Side-chain changes in a nanobody directed at a lipoyl-binding domain

The target was a lipoyl-binding domain-containing protein, or possibly one domain of it. The site comprised its N-terminal segment, neighbouring strands with exposed hydrophobic side chains, and a glutamate-rich loop.

Target sequence: MPFMYELTLAPGEPEYTFVQQLVPVGTLVSTGQPVATLTDGAMEYHVPAPRQGLIVQWFVEHGGRVAGNDGLARIVCEGEAEEVPPASPMRLG

Starting nanobody sequence: QWQLVESGGGLVQAGGSLRLSCTASGFTFSDAYMGWYRQTAGNEREWVAAIIPSGSTNYADSVKGRFTISRDNAKNTVYLQMNSLKPEDTAVYYCAAADLRIRPRYSELGYWGQGTPVTVSS

The two are predicted to dock like this:
Amino acid sequence: MPFMYELTLAPGEPEYTFVQQLVPVGTLVSTGQPVATLTDGAMEYHVPAPRQGLIVQWFVEHGGRVAGNDGLARIVCEGEAEEVPPASPMRLG
Amino acid sequence: QWQLVESGGGLVQAGGSLRLSCTASGFTFSDAYMGWYRQTAGNEREWVAAIIPSGSTNYADSVKGRFTISRDNAKNTVYLQMNSLKPEDTAVYYCAAADLRIRPRYSELGYWGQGTPVTVSS
């Protein structure tokens, strides 16, 4: 059964500034695919999609502040409904 | 309460075309995710196509180039134009919806039609 989940940052993540959406709404993304760029002022990070799915909504845009437990996007997945883990940003460079 | 009713299914020869309709009532259609899904006997429902409020569309690989999803917000209707039909497209086709104004962190798609059967003969 298809389901929706919210792409969220893992609990305990520090505050970041949202740099950009890497894909627009309507994009089908793969598990682990980078979908957003964040910065902490010193480094940039990619946010990977936790599960393959279709991005149907973004909740943040460039300049928004985001931290642990904050939702970034809504994704519709196919397959059996199951708990989707939150995302941990991955440092670039 | 959201209600979805599919129509337009039937029997068609391979290579033929059908247009499915899904009419929605009881909700704000323009703010909805709308999707087409299909199910063959003994299998789980599979995604076919989706359209979101922005008008963006996406398709399963097995139907790209042959199927087109569209919507008419004034009529609260989503369509699936199915061209170049193959016997493998035989299934019951379902319309599904989700209200994107509501922001649960996790939910199954909550609104489904009763289905319209499509048979593609060789």

All structures and binding effects described here were computed, and none was measured. Numbering is sequential along each chain, not by an antibody scheme, and residues belong to the nanobody unless marked as the target's.

In the starting model, CDR3 ran alongside the target's N-terminal strand, while Tyr33 of CDR1 rested on target Val56 and Val76. Framework residues Tyr37 and Trp112 met target Pro2, and Trp47 met target Glu78. Each variant was made from and compared with the reference, the best design up to that point.

The first variant had isoleucine in place of Leu109, a CDR3 residue that lay against target Pro2 and Met4 and shared a backbone hydrogen bond with that proline. Predicted binding was weaker. No reliable pose emerged, leaving the cause unclear.

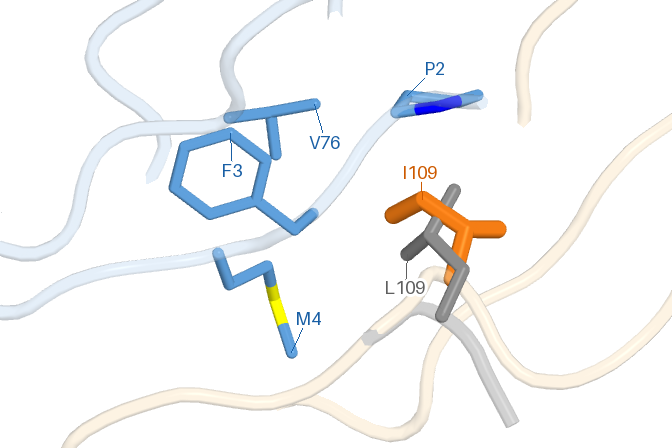
Isoleucine (orange) in place of Leu109 (gray), with target Pro2, Phe3, Met4 and Val76 in blue. Only one of the repeated predictions is pictured each time, with dashes for its possible hydrogen bonds; the text goes by what most predictions agree on, which may be fewer bonds.

Methionine in place of Leu109 was next paired with tyrosine in place of Asn58, which in CDR2 touched target Leu54 and hydrogen-bonded to the backbone of target Gly26. The calculation disfavored the pair. The complex could not be modelled with confidence, and neither change could be singled out.

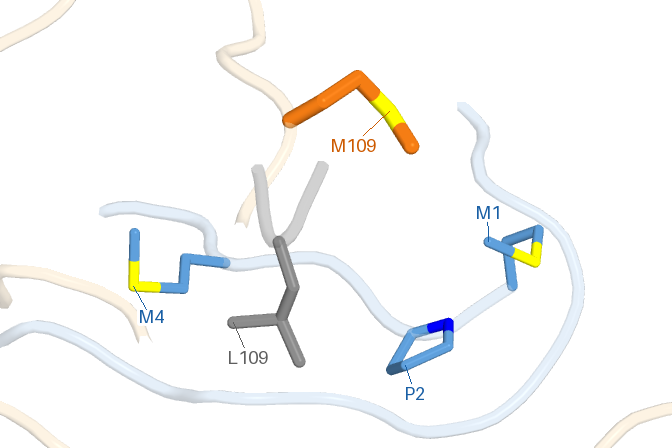
Methionine in place of Leu109, overlaid on the reference pose near target Met1, Pro2 and Met4.

Proline in place of Glu108 altered a CDR3 residue that only grazed target Pro2, Phe3 and Ala81. Predicted binding was improved, and this became the reference. Proline itself made little contact, but Arg105 now reached target Thr8. The ring may have stiffened the loop, or removing a negative charge may have suited the acidic target.

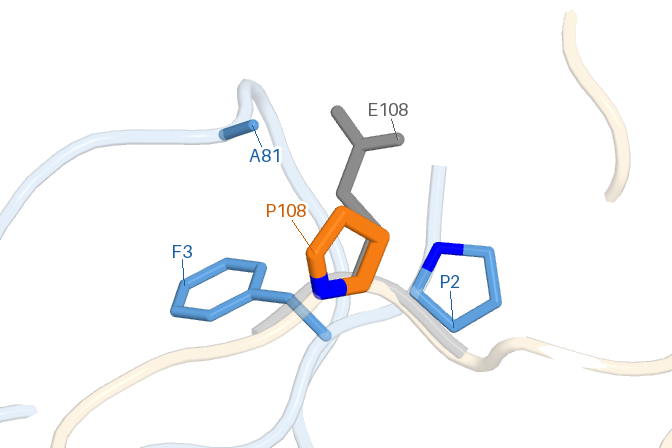
Proline in place of Glu108, beside target Pro2, Phe3 and Ala81.

Tyrosine was put in place of Arg103, a CDR3 residue that formed a salt bridge with target Glu6 and leaned on target Phe59. A large predicted loss followed. Tyrosine kept the phenylalanine contact but not the salt bridge, suggesting that the charge mattered. Leu100 also lost its packing against target Arg74.

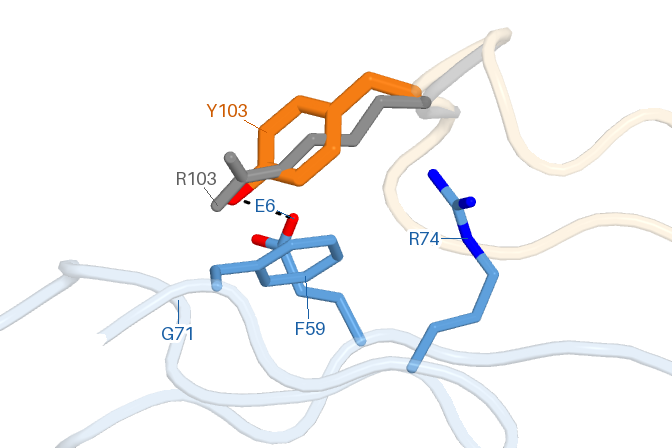
Tyrosine in place of Arg103, with target Glu6, Phe59 and Arg74.

Another CDR3 variant carried phenylalanine in place of Leu100, which contacted target Val56 and Arg74 and hydrogen-bonded through its backbone to target Gln57 and Arg74. This was expected to reduce affinity sharply. The pose was uncertain, though the ring may have been too bulky for the space.

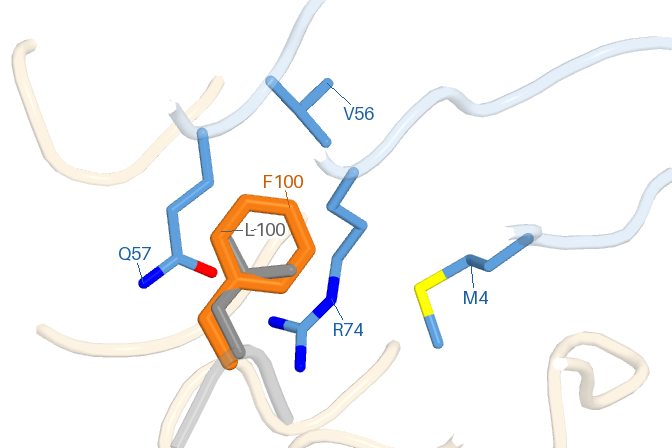
Phenylalanine in place of Leu100, among target Val56, Gln57 and Arg74.

Valine in place of Tyr106, whose ring extended from CDR3 onto target Phe3 and Ala81, came with glutamate back in place of the peripheral Pro108. Predicted binding was much weaker. Valine touched target Phe3, Ala81 and Glu82, but Arg105 lost packing on target Glu6 and Thr8, and Leu109 lost its backbone bond. Together the changes appeared to loosen CDR3 along the strand.

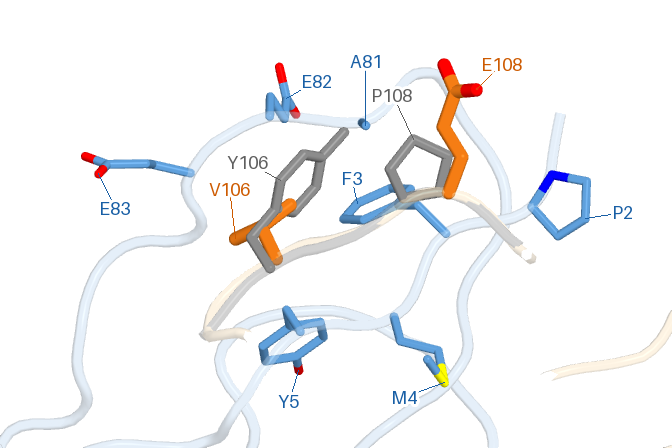
Valine in place of Tyr106 and glutamate in place of Pro108, near target Pro2, Phe3, Ala81 and Glu82.

Histidine in place of Tyr106 was then combined with glycine in place of Thr57, a CDR2 residue in faint contact with target Gly26. The result was a predicted loss. Histidine retained tyrosine's partners and bonded to the backbone of target Glu82, while glycine made no steady contact and Arg105 lost packing on target Glu6. Either the smaller ring or a more flexible CDR2 could have been responsible.

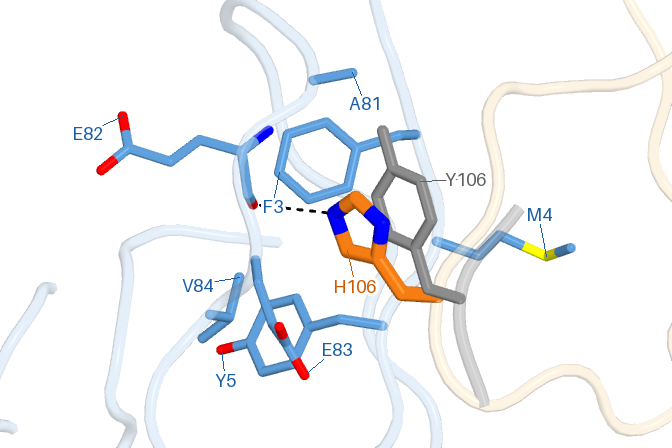
Histidine in place of Tyr106, with target Phe3, Ala81 and Glu82.

Valine in place of Asp99 changed a CDR3 residue that scarcely reached target Arg74. The calculation strongly disfavored it and gave no dependable pose. So slight a contact did not explain the result; aspartate may have supported the loop's shape.

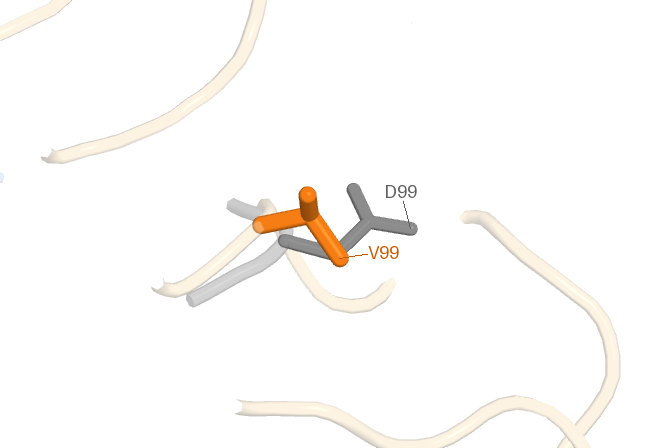
Valine in place of Asp99, overlaid on the reference pose, with no target residue close enough to draw.

With methionine in place of Pro108, which brushed target Pro2 and Phe3, predicted binding was reduced. Methionine reached target Met1, but Leu100 lost packing on target Arg74. Proline's rigidity was perhaps worth more than the added contact.

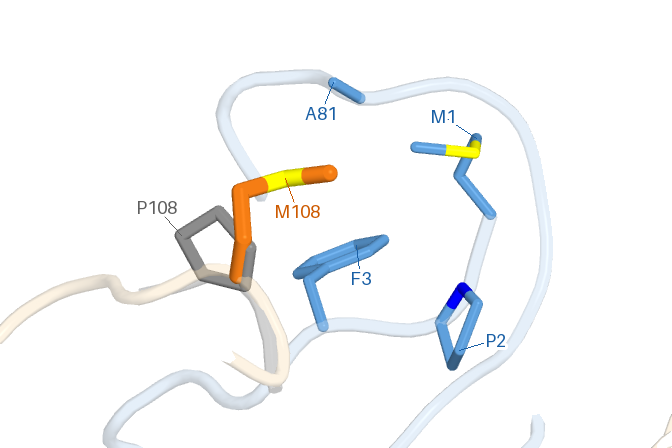
Methionine in place of Pro108, beside target Met1, Pro2 and Phe3.

The same methionine in place of Pro108 was tried with glutamate in place of Arg103, the partner of target Glu6 and Phe59. The predicted loss was large, and the nanobody could not be placed reliably. Repulsion from target Glu6 plausibly added to the cost of methionine alone.

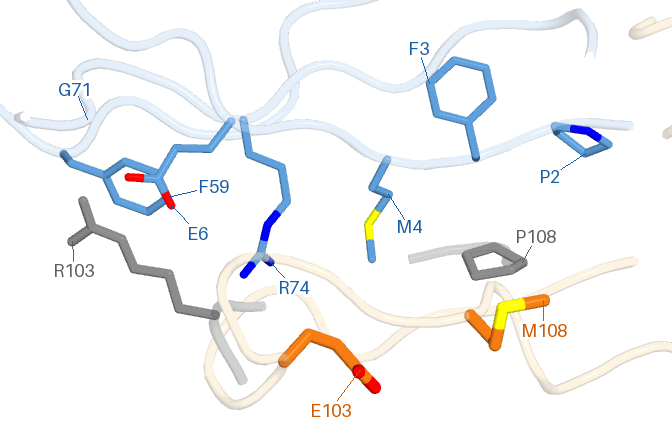
Glutamate in place of Arg103 and methionine in place of Pro108, overlaid on the reference pose near target Pro2, Glu6 and Phe59.

Proline in place of Leu100, beside target Gln57 and Arg74, accompanied threonine in place of Ser107, whose backbone paired with that of target Met4. These changes were expected to reduce affinity greatly. No trustworthy pose was found. Proline lacks an amide hydrogen and could have disrupted backbone bonding, although its effect was not separated from threonine's.

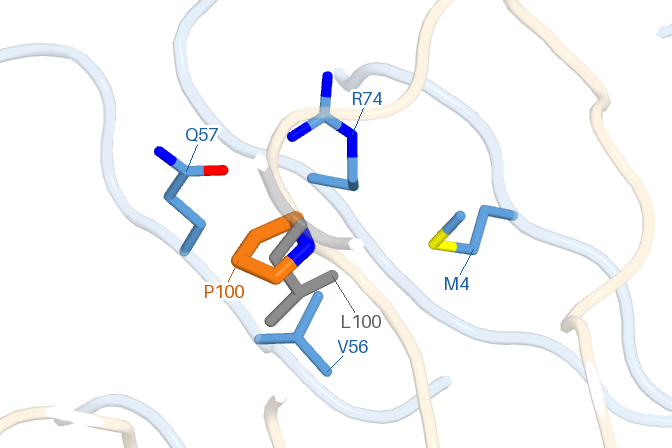
Proline in place of Leu100, among target Val56, Gln57 and Arg74.

Leucine in place of Ile52, a CDR2 residue resting on target Val25 and Val56, was combined with isoleucine in place of Leu109, over target Pro2 and Met4. Predicted binding was stronger, and both changes entered the reference. Each position kept its contacts, and Ile109 added target Val76, though Leu100 lost packing on target Arg74. Because isoleucine alone had been disfavored in the starting design, any better hydrophobic fit probably depended on Leu52, Pro108 or both.

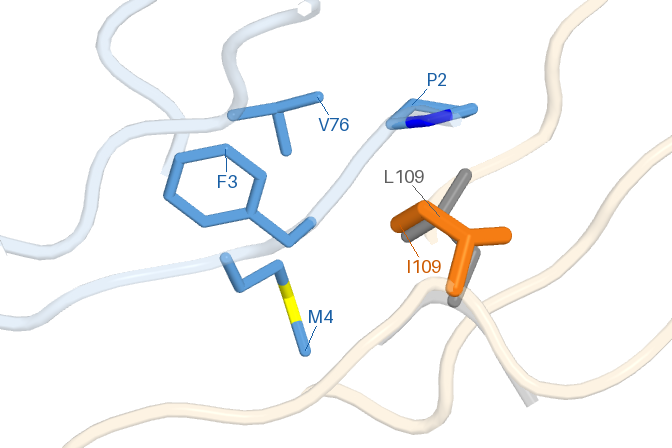
Isoleucine in place of Leu109, with target Pro2, Met4 and Val76.

At the same two hydrophobic patches, the next variant had isoleucine back in place of Leu52 and phenylalanine in place of Ile109. Predicted binding was greatly reduced. Phenylalanine added contact with target Phe3 but lost the backbone bond to target Pro2. A salt bridge from Arg105 to target Glu6 and a hydrogen bond from Trp47 to target Glu78 also disappeared. The ring may have displaced the loop, with the reversion possibly contributing.

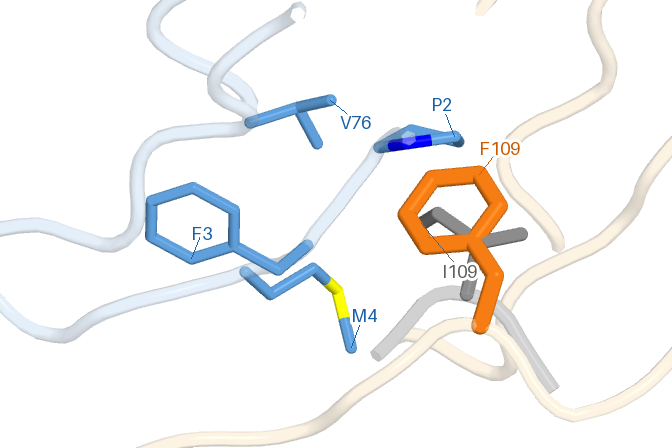
Phenylalanine in place of Ile109, with target Pro2, Phe3, Met4 and Val76.

Tryptophan in place of Arg103 and tyrosine in place of Arg105 were introduced together. Both arginines formed salt bridges with target Glu6; Arg105 also paired with its backbone, touched target Thr8 and bonded to the backbone of target Asn69. The variant was heavily disfavored by the calculation. Its pose was unresolved, but neutral rings presumably could not replace the charge pairing.

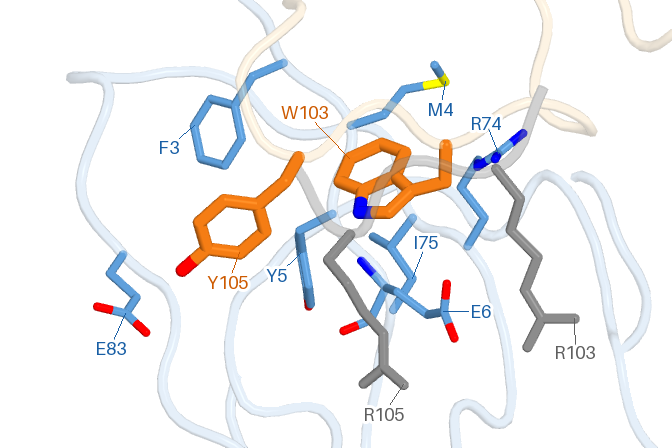
Tryptophan in place of Arg103 and tyrosine in place of Arg105, overlaid on the reference pose near target Tyr5, Glu6 and Arg74.

Leucine in place of Arg105 and threonine in place of Ser107 changed the residues paired with target Glu6 and Met4. There was a large predicted loss. Both backbone pairings survived, and threonine lay against target Met4, but leucine lacked the salt bridge and the contacts with target Thr8 and Asn69. Trp47 also parted from target Glu78. Losing arginine was a plausible cause, though threonine was never tested alone.

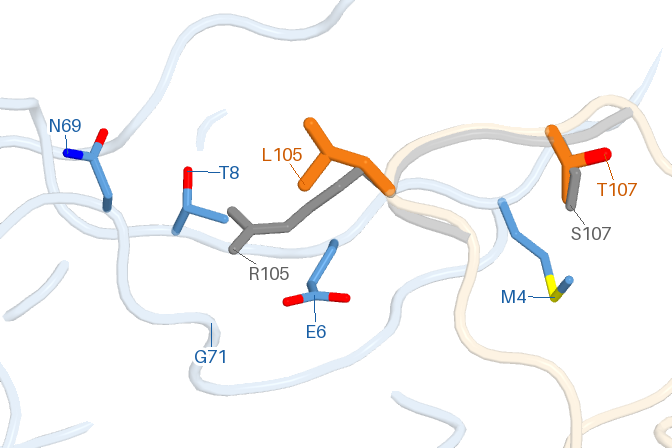
Leucine in place of Arg105 and threonine in place of Ser107, with target Met4, Glu6, Thr8 and Asn69.

Tyrosine was tried in place of Leu100, whose backbone still bonded to target Gln57 and Arg74. Predicted binding was far weaker. As with phenylalanine, no pose was convincing, again suggesting too little room for an aromatic ring.

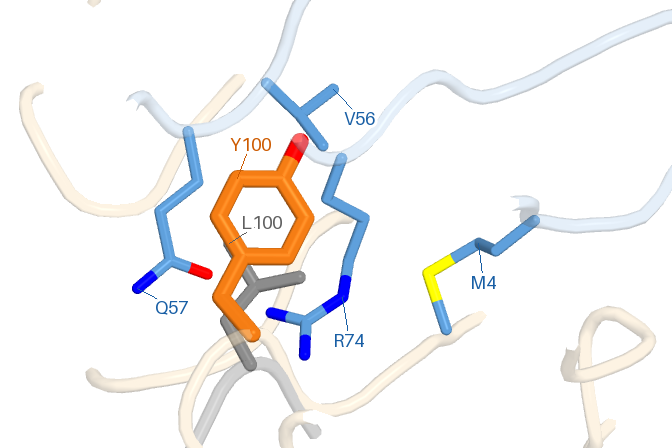
Tyrosine in place of Leu100, among target Val56, Gln57 and Arg74.

Aspartate in place of Ser54, which skimmed target Val25 from CDR2, came with valine in place of Pro104, which lightly touched target Glu6 and Arg74 from CDR3. The pair gave a predicted gain and was carried forward. Both new residues stayed peripheral, but Arg103 gained packing against target Glu6. A small loop adjustment was possible, though the contacts did not reveal which change helped.

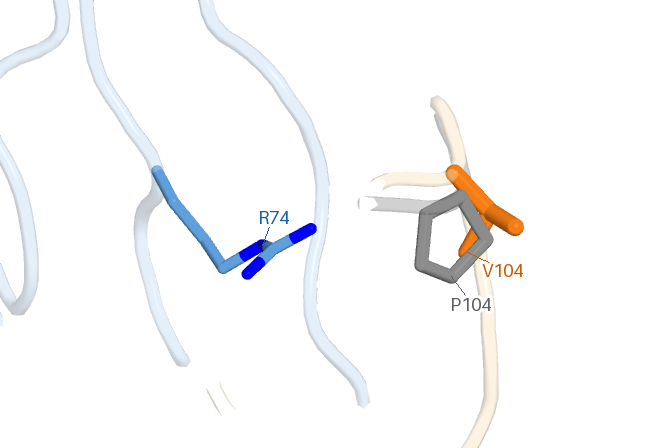
Valine in place of Pro104, near target Arg74.

Histidine was put in place of Arg103, which lay against target Phe59 and Glu6 and kept its salt bridge. The change was expected to reduce affinity. Histidine held the phenylalanine contact and hydrogen-bonded to the glutamate, while Leu100 lost packing on target Gln57. A largely neutral ring probably replaced the charged interaction only in part.

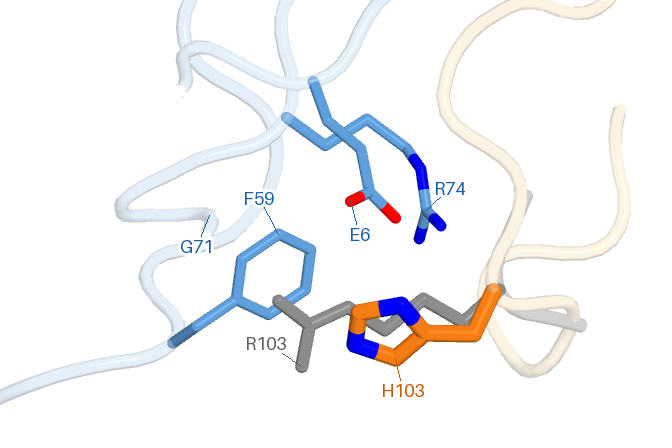
Histidine in place of Arg103, with target Glu6, Phe59 and Arg74.

The best design overall carried Leu52, Asp54, Val104, Pro108 and Ile109. Its interface was modelled with confidence, and its predicted binding was much stronger than that of the starting nanobody.

Final sequence: QWQLVESGGGLVQAGGSLRLSCTASGFTFSDAYMGWYRQTAGNEREWVAAILPDGSTNYADSVKGRFTISRDNAKNTVYLQMNSLKPEDTAVYYCAAADLRIRVRYSPIGYWGQGTPVTVSS

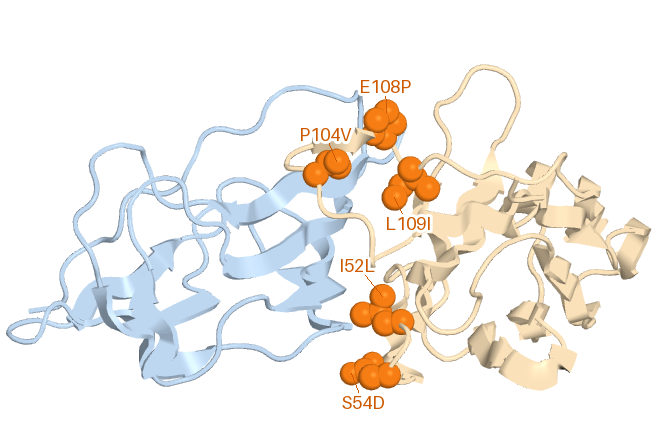
The final complex, with the target pale blue, the nanobody pale orange and side chains that differ from the start as orange spheres.

Against this target, the predictions favored a CDR3 whose backbone at positions 105, 107 and 109 paired with target Glu6, Met4 and Pro2. They preferred arginines at 103 and 105 beside target Glu6, tyrosine at 106 over target Phe3 and Ala81, and medium-sized aliphatic side chains at 52, 100 and 109. At the edge of the interface, proline was favored at 108. Leu52 with Ile109, and Asp54 with Val104, were supported only as pairs. The calculations argued against removing the positive charges near target Glu6, placing aromatic rings at 100 or probably 109, and putting valine in place of Asp99, despite that residue's minimal contact with the target.